Minibinder design against a STAS/SEC14 domain-containing protein from Verrucomicrobiales

Target sequence: MGLEDLRATAAAVAEDPGWSPDLHGLVDFSKAKLDLTANDVLRLALLMRRDGYRTNGWLAFAVGDTAAYGLVRMLSHWSRTTDRSRIFSGREEAERWLNGHVGHVPPGFGSGFNAVYETPIRNAG

Starting binder: GLNLIKPILVFDTDKDTGIPYVDLLYYRADDGSLAIKKRFNLDRDPKSKKVTPVLVEEIDYPKKN

Modelled complex:
Amino acid sequence: MGLEDLRATAAAVAEDPGWSPDLHGLVDFSKAKLDLTANDVLRLALLMRRDGYRTNGWLAFAVGDTAAYGLVRMLSHWSRTTDRSRIFSGREEAERWLNGHVGHVPPGFGSGFNAVYETPIRNAG
Amino acid sequence: GLNLIKPILVFDTDKDTGIPYVDLLYYRADDGSLAIKKRFNLDRDPKSKKVTPVLVEEIDYPKKN
């Protein structure tokens, strides 16, 4: 899973009718091998900061190994999302964290935050 | 009328074909149930290396009751 795979995914999600920048996000990399250089991570981070790709909600990442953890840490640093994102070793932990933040307003109110994401994501029932 | 919370993106590779894909999962706001699953193959042009997401599966899950 390299830069072009992730860039193409971001474009497809941004164009999807169900997507909105006001939604929370969960990205599960735990089953993927990330083949990214530091420059690739920077390019992705800059994309995430652009209008049309920027999200206002909480961000959770699930990673499968320490290399992926380091890449996602770099991504959240350069995309300026560290204050509203967290990295987990599994999808279940990521979902629980997001559910605990439903109804809480993330930092960066000037970006058009609204209440649409006050409804919790159901974690294991 | 779908009141969705957010997409969950799950990245994986098909073990039989070796083709990387991403699942886009939308969950209902009212009960947290899965509403829609879309699978995109991440189709890579061998010459240009450009990746084009190709929708290969879309499943709507009806609400129970």

All structures and binding changes here are a computational model's predictions, and none is measured.

Round 1. The binder mutations K6F and F11E leave predicted binding about level. Both sit in the first strand, which pairs with a target strand. F6 still touches target H24 and L98 but loses L23 and G25. E11 gives up the phenylalanine's packing on target L6 and V27, keeps the backbone hydrogen bond to D28, and adds a hydrogen bond to T9, which may offset the lost nonpolar contact. The starting design remains the running best.

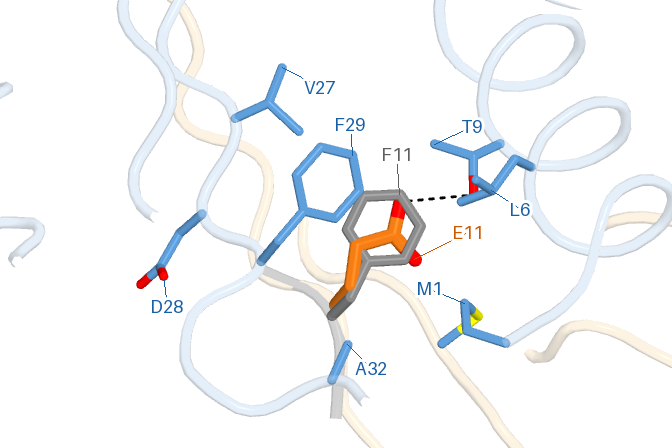
F11E near target M1, L6, T9, V27, D28 and F29, with the old side chain gray, the new one orange and target residues blue. The close-ups each come from a single predicted structure, whose polar contacts are dashed; the description keeps to bonds found in a majority of the models.

Round 2. With I5V and P53A, the prediction hardly moves. In the first strand, the shorter V5 leaves target I121 and only grazes H24. In the fourth, A53 keeps target A8 but no longer reaches A12. Neither lost contact appears essential, and the pair is not kept.

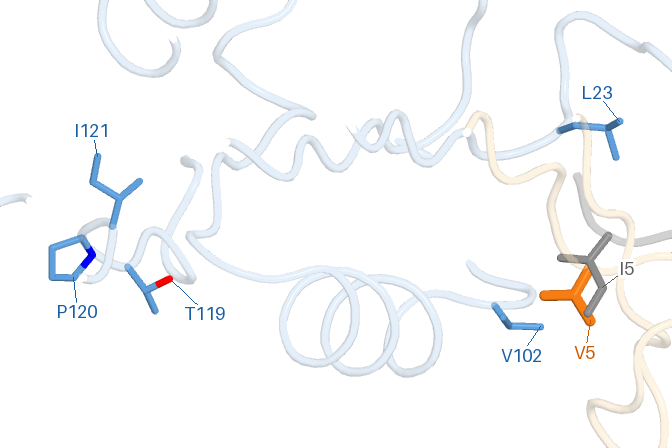
I5V with target L23, V102, T119, P120 and I121.

Round 3. F11M, K49M and V51I bring a large predicted loss. The variant has no reliable docked position, so its contacts cannot be read. In the running best, F11 lies among target M1, L6, T9, V27 and F29, while in the fourth strand V51 rests on target E4, D5 and A8 and K49 just brushes E4. Either of the first two sites could be sensitive to shape, but no single mutation can be blamed.

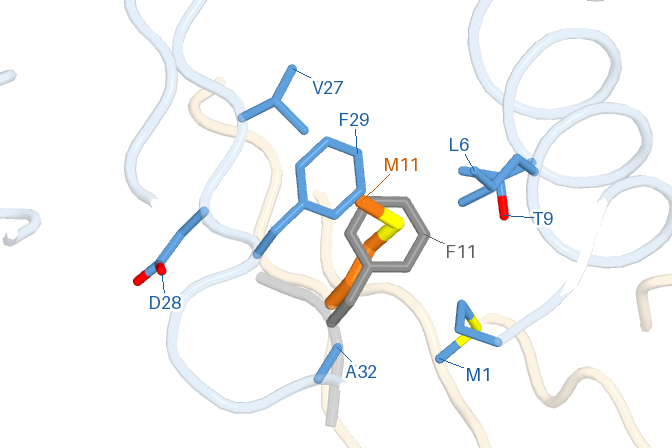
F11M, laid onto the earlier design's pose, with target M1, L6, T9, V27, D28 and F29.

Round 4. Combining I5S, V10W and P53I also gives a large predicted loss, and the model cannot place the binder with confidence. The replaced side chains lie against target I121, D28, and A8 with A12, respectively. Serine removes nonpolar surface, while tryptophan and isoleucine add bulk. Crowding or a weakened first strand is plausible, though neither can be confirmed.

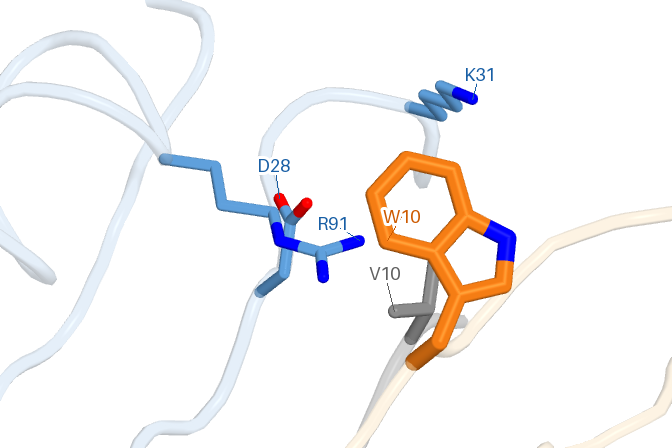
V10W, laid onto the earlier design's pose, with target D28, K31 and R91.

Round 5. A35G with P53A makes no appreciable predicted difference. Position 35, in the third strand, has no lasting target contact as either alanine or glycine. A53 again holds target A8 and lets go of A12, further evidence that the proline is dispensable. The running best is unchanged.

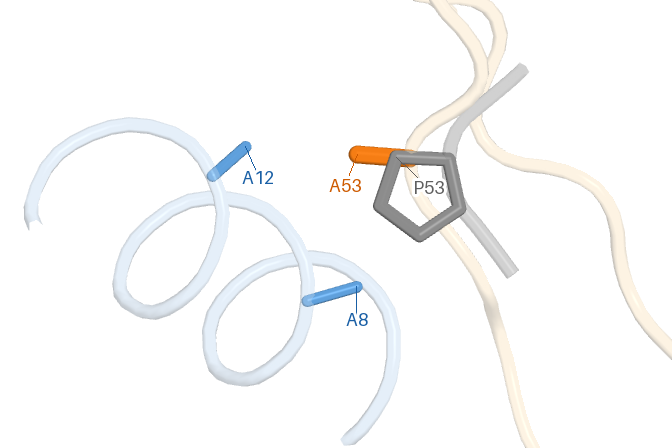
P53A with target A8 and A12.

Round 6. For L4N and V51L, the result is a large predicted loss. Binder L4 only skims target L23, and N4 finds no consistent partner. L51 keeps D5 and A8 on the target helix but loses E4. These modest contact changes do not explain so large a drop. Both mutations remove a residue well suited to its likely role, a nonpolar side chain at 4 and a strand-favoring valine at 51.

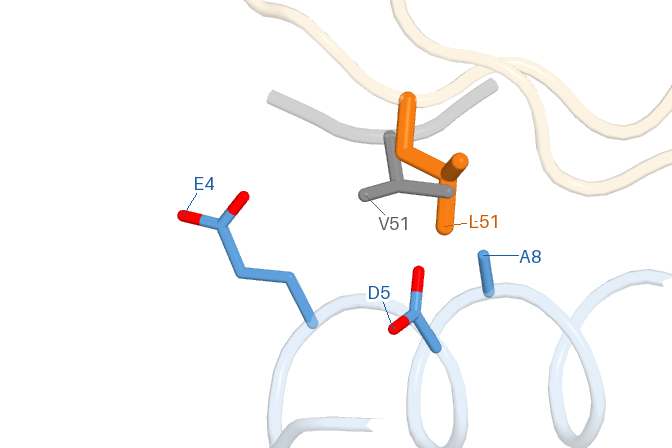
V51L with target E4, D5 and A8.

Round 7. D12A and L42A produce a large predicted loss. A12 of the binder touches target D28 instead of K31, removing a negative charge from beside that lysine. In the third strand, A42 cannot cover target M1 and D5 as leucine does, and only grazes T9. The binder shifts, with I8 losing target L26 and L9 losing target V27. Trimming both side chains may remove supports that hold the strand in place.

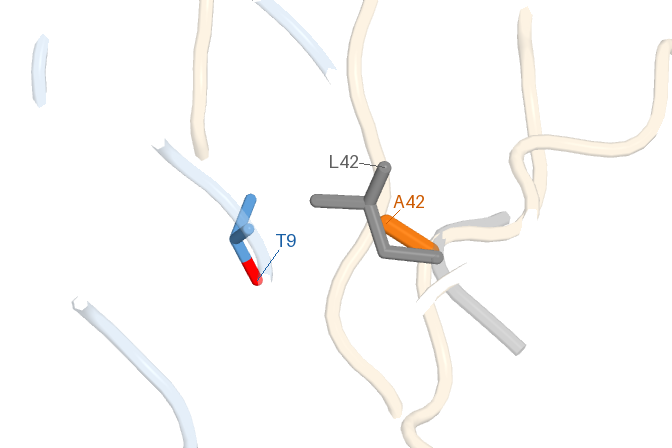
L42A with target T9, the old binder laid onto the new pose.

Round 8. The pair V22L and L42M scores as a large predicted loss. In the second strand, L22 meets target T9 just as valine does. M42 moves off target M1 and D5 onto A8 and T9, and binder V10 loses target D28. Two longer side chains now converge on T9 and may crowd it. As in round 7, the loss coincides with position 42 leaving M1 and D5.

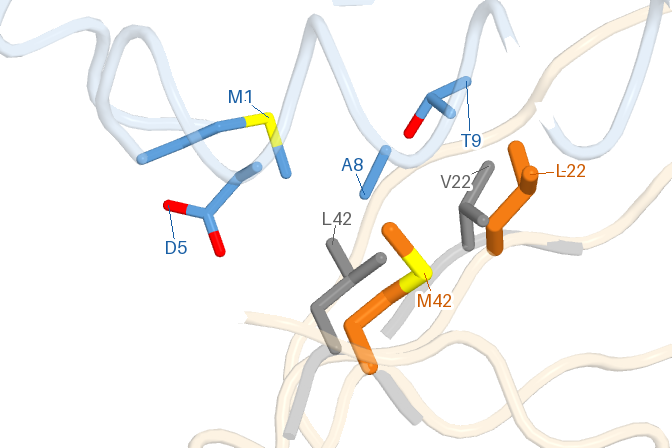
L42M and V22L with target M1, D5, A8 and T9.

Round 9. Predicted binding holds steady with F11Y and P53A. Y11 reproduces the phenylalanine's contacts with target M1, L6, T9, V27 and F29, along with the backbone bond to D28, so the site seems to have room for a hydroxyl. A53 stays on target A8, and binder F40 picks up target A12. Neither mutation is carried forward.

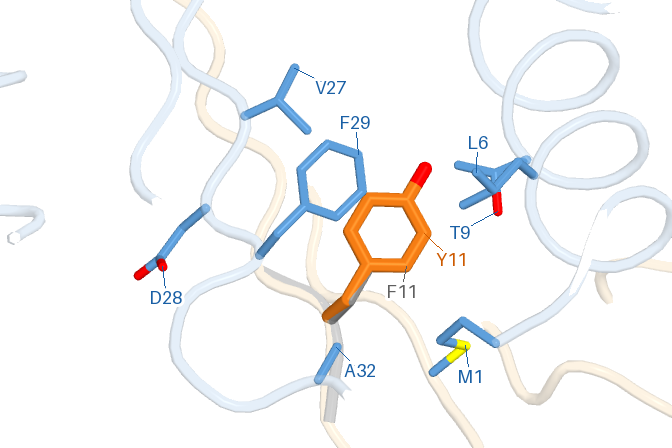
F11Y with target M1, L6, T9, V27, D28 and F29.

Round 10. V10I and P53A deliver a predicted gain. I10 keeps target D28 and extends to R91, while binder Y27 loses its hydrogen bond to that arginine. Isoleucine retains valine's strand-favoring branch and adds a carbon that can lie along the arginine side chain. A53 stays on target A8, and binder F40 again meets target A12. P53A has appeared in several neutral pairs, which hints at V10I, although neither is tested alone. Both enter the new running best.

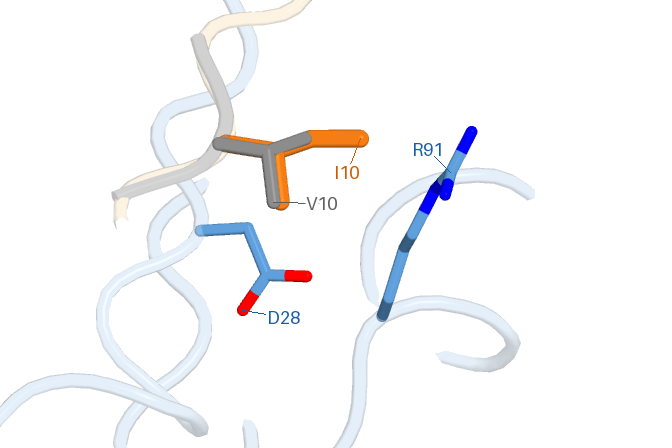
V10I with target D28 and R91.

Round 11. F11H with Y27Q leads to a predicted loss. H11 retains target M1, T9 and F29 but misses L6 and V27, and binder P20 loses target M1. In the second strand, position 27 swaps a faint contact with target R91 for one with N99. The smaller, polar ring may fill the nonpolar site less well. However, E11 loses the same contacts in round 1 without a net cost, so its hydrogen bond to T9, or the partner mutations, may account for the difference.

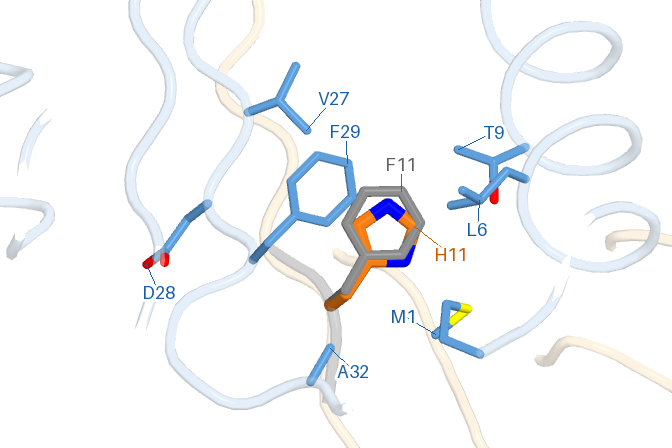
F11H with target M1, L6, T9, V27, D28 and F29.

Round 12. A predicted loss follows L9F and A29R. F9 preserves the leucine's packing on target V13 and V27 and its backbone bonds to L26 and D28. R29, in a loop, gains only glancing contact with target L23 and H104. Elsewhere, binder I10 loses target R91, and binder L24 and Y26 lose their packing on target D16. The added bulk may lift neighboring side chains off the target.

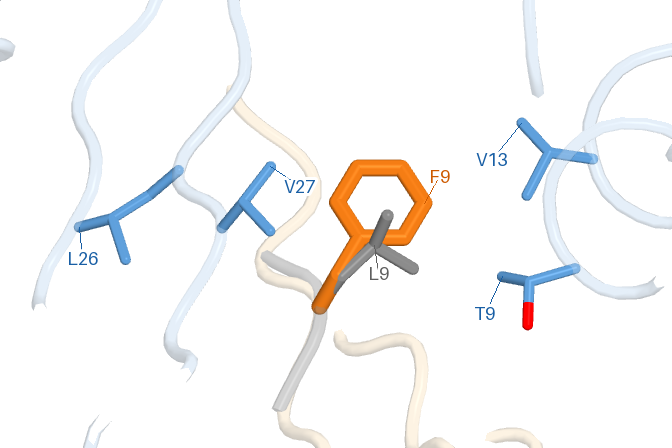
L9F with target T9, V13, L26 and V27.

Round 13. Y21R and L42H come out as a predicted loss. Position 21, in the second strand, hardly reaches target M1 in either form. H42 keeps target M1 and D5 and adds hydrogen bonds to D5 and T9, while binder V51 loses target D5. The new bonds may not repay the cost of burying a polar ring, or R21 may be responsible.

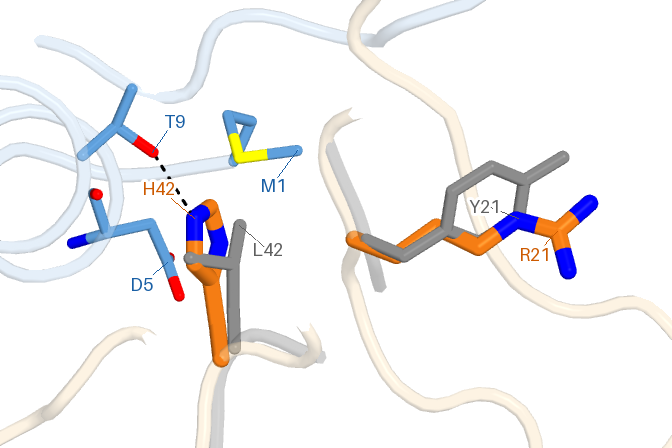
L42H and Y21R with target M1, D5 and T9.

Round 14. L9V and Y26N yield no clear predicted change. V9 keeps target V27 and the backbone bonds to L26 and D28 but loses V13. In the second strand, N26 gives up the tyrosine's packing and hydrogen bonds around the target loop from D16 to W19, keeping only a trace of contact with D16. The binder shifts: P7 loses its backbone bond to target L26, while L4 gains one to target H24 and also contacts V102. The new arrangement may compensate for the losses, and the running best stands.

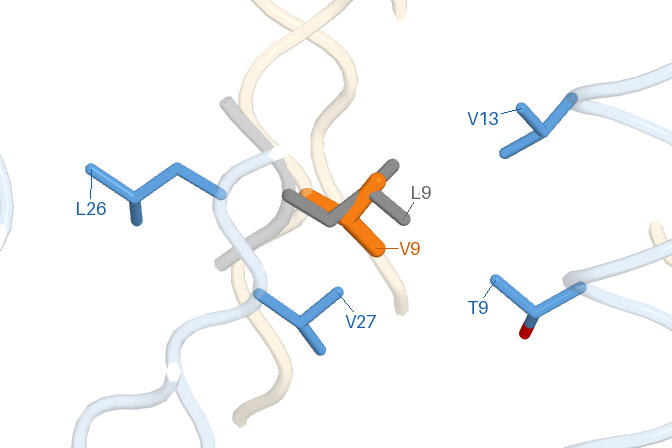
L9V with target T9, V13, L26 and V27.

Round 15. Together, L4F, F11M and L24H cause a large predicted loss. F4 loses the leucine's light touch on target G18 and L23. M11 keeps most of the phenylalanine's neighbors but not target V27. Binder H24 moves from target D16 to the nonpolar A12 and V13, and binder Y26 loses target G18 and W19. Both variants carrying F11M fare badly, but each has other mutations that could be the cause.

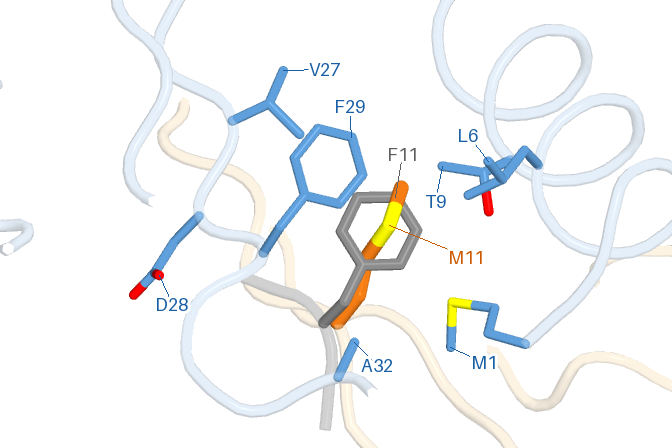
F11M with target M1, L6, T9, V27, D28 and F29.

Round 16. P7I, L25F and F40Y give a large predicted gain. Like the proline, I7 packs on target L23 and bonds to the backbone of L26, but it also bonds to the backbone of target H24, as binder I5 now does. Proline has no backbone NH, so replacing it plausibly lets the strand pairing extend. F25, in the second strand, loses a marginal contact with target R91, and Y40, in the third, stays on target A12. Binder L24 takes up target V13 as L9 loses V13 and V27. The mutations are not tested separately, and all three join the running best.

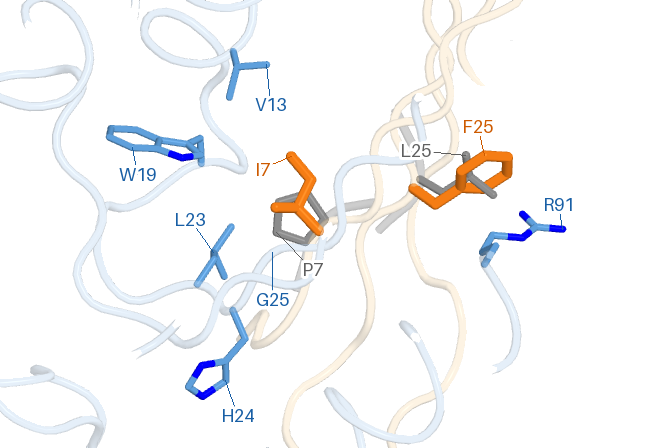
P7I and L25F with target V13, W19, L23, H24, G25 and R91.

Round 17. After I7V and Y40M, predicted binding is essentially the same. V7 keeps target L23 and the backbone bonds to H24 and L26, consistent with the backbone mattering more here than side-chain length. M40 still covers target A12, so a ring seems unnecessary. Binder L24 loses target V13 and Y26 loses its packing on target D16, with no evident net cost. The pair is not adopted.

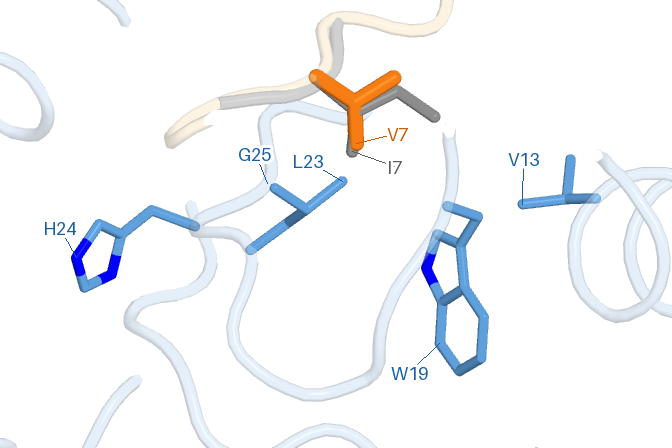
I7V with target V13, W19, L23, H24 and G25.

The best design overall comes from round 16. It carries P7I, V10I, L25F, F40Y and P53A, a large predicted gain over the start, and its interface is modelled with confidence.

Final binder: GLNLIKIILIFDTDKDTGIPYVDLFYYRADDGSLAIKKRYNLDRDPKSKKVTAVLVEEIDYPKKN

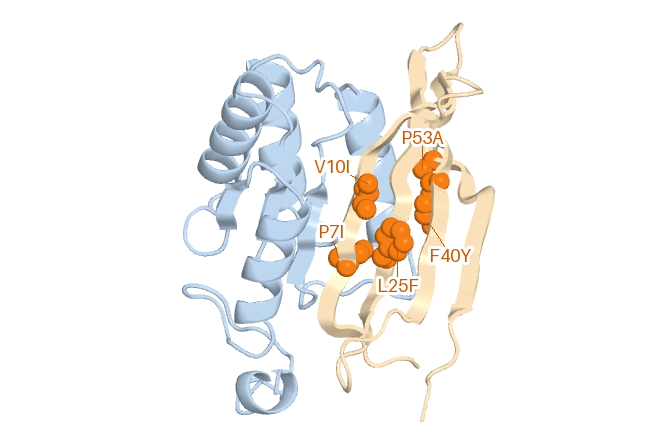
The final complex, with the target pale blue, the binder pale orange and side chains that differ from the start as orange spheres.

The predictions favor a binder whose first strand pairs continuously with target H24, L26 and D28, through the backbones of positions 5, 7, 9 and 11. Position 7 does well with isoleucine or valine rather than proline. Isoleucine suits position 10, against target D28 and R91, and leucine or valine suits position 9. Phenylalanine or tyrosine at 11 best covers the patch formed by target M1, L6, T9, V27 and F29, although glutamate is tolerated in one pairing.

Against the target's first helix, the predictions favor keeping binder V22, L42 and V51, with alanine sufficient at 53 and an aromatic residue or methionine at 40. Polar contacts line the edges of the final model: binder K6 with target E95 and N99, binder Y26 and K38 with target D16, and binder D12 beside target K31.

The changes to be wary of are large rings at 9 or 10, methionine or histidine at 11, longer side chains at 22 or 51, and replacing leucine at 4 or 42. Each accompanies a predicted loss, though always alongside other mutations.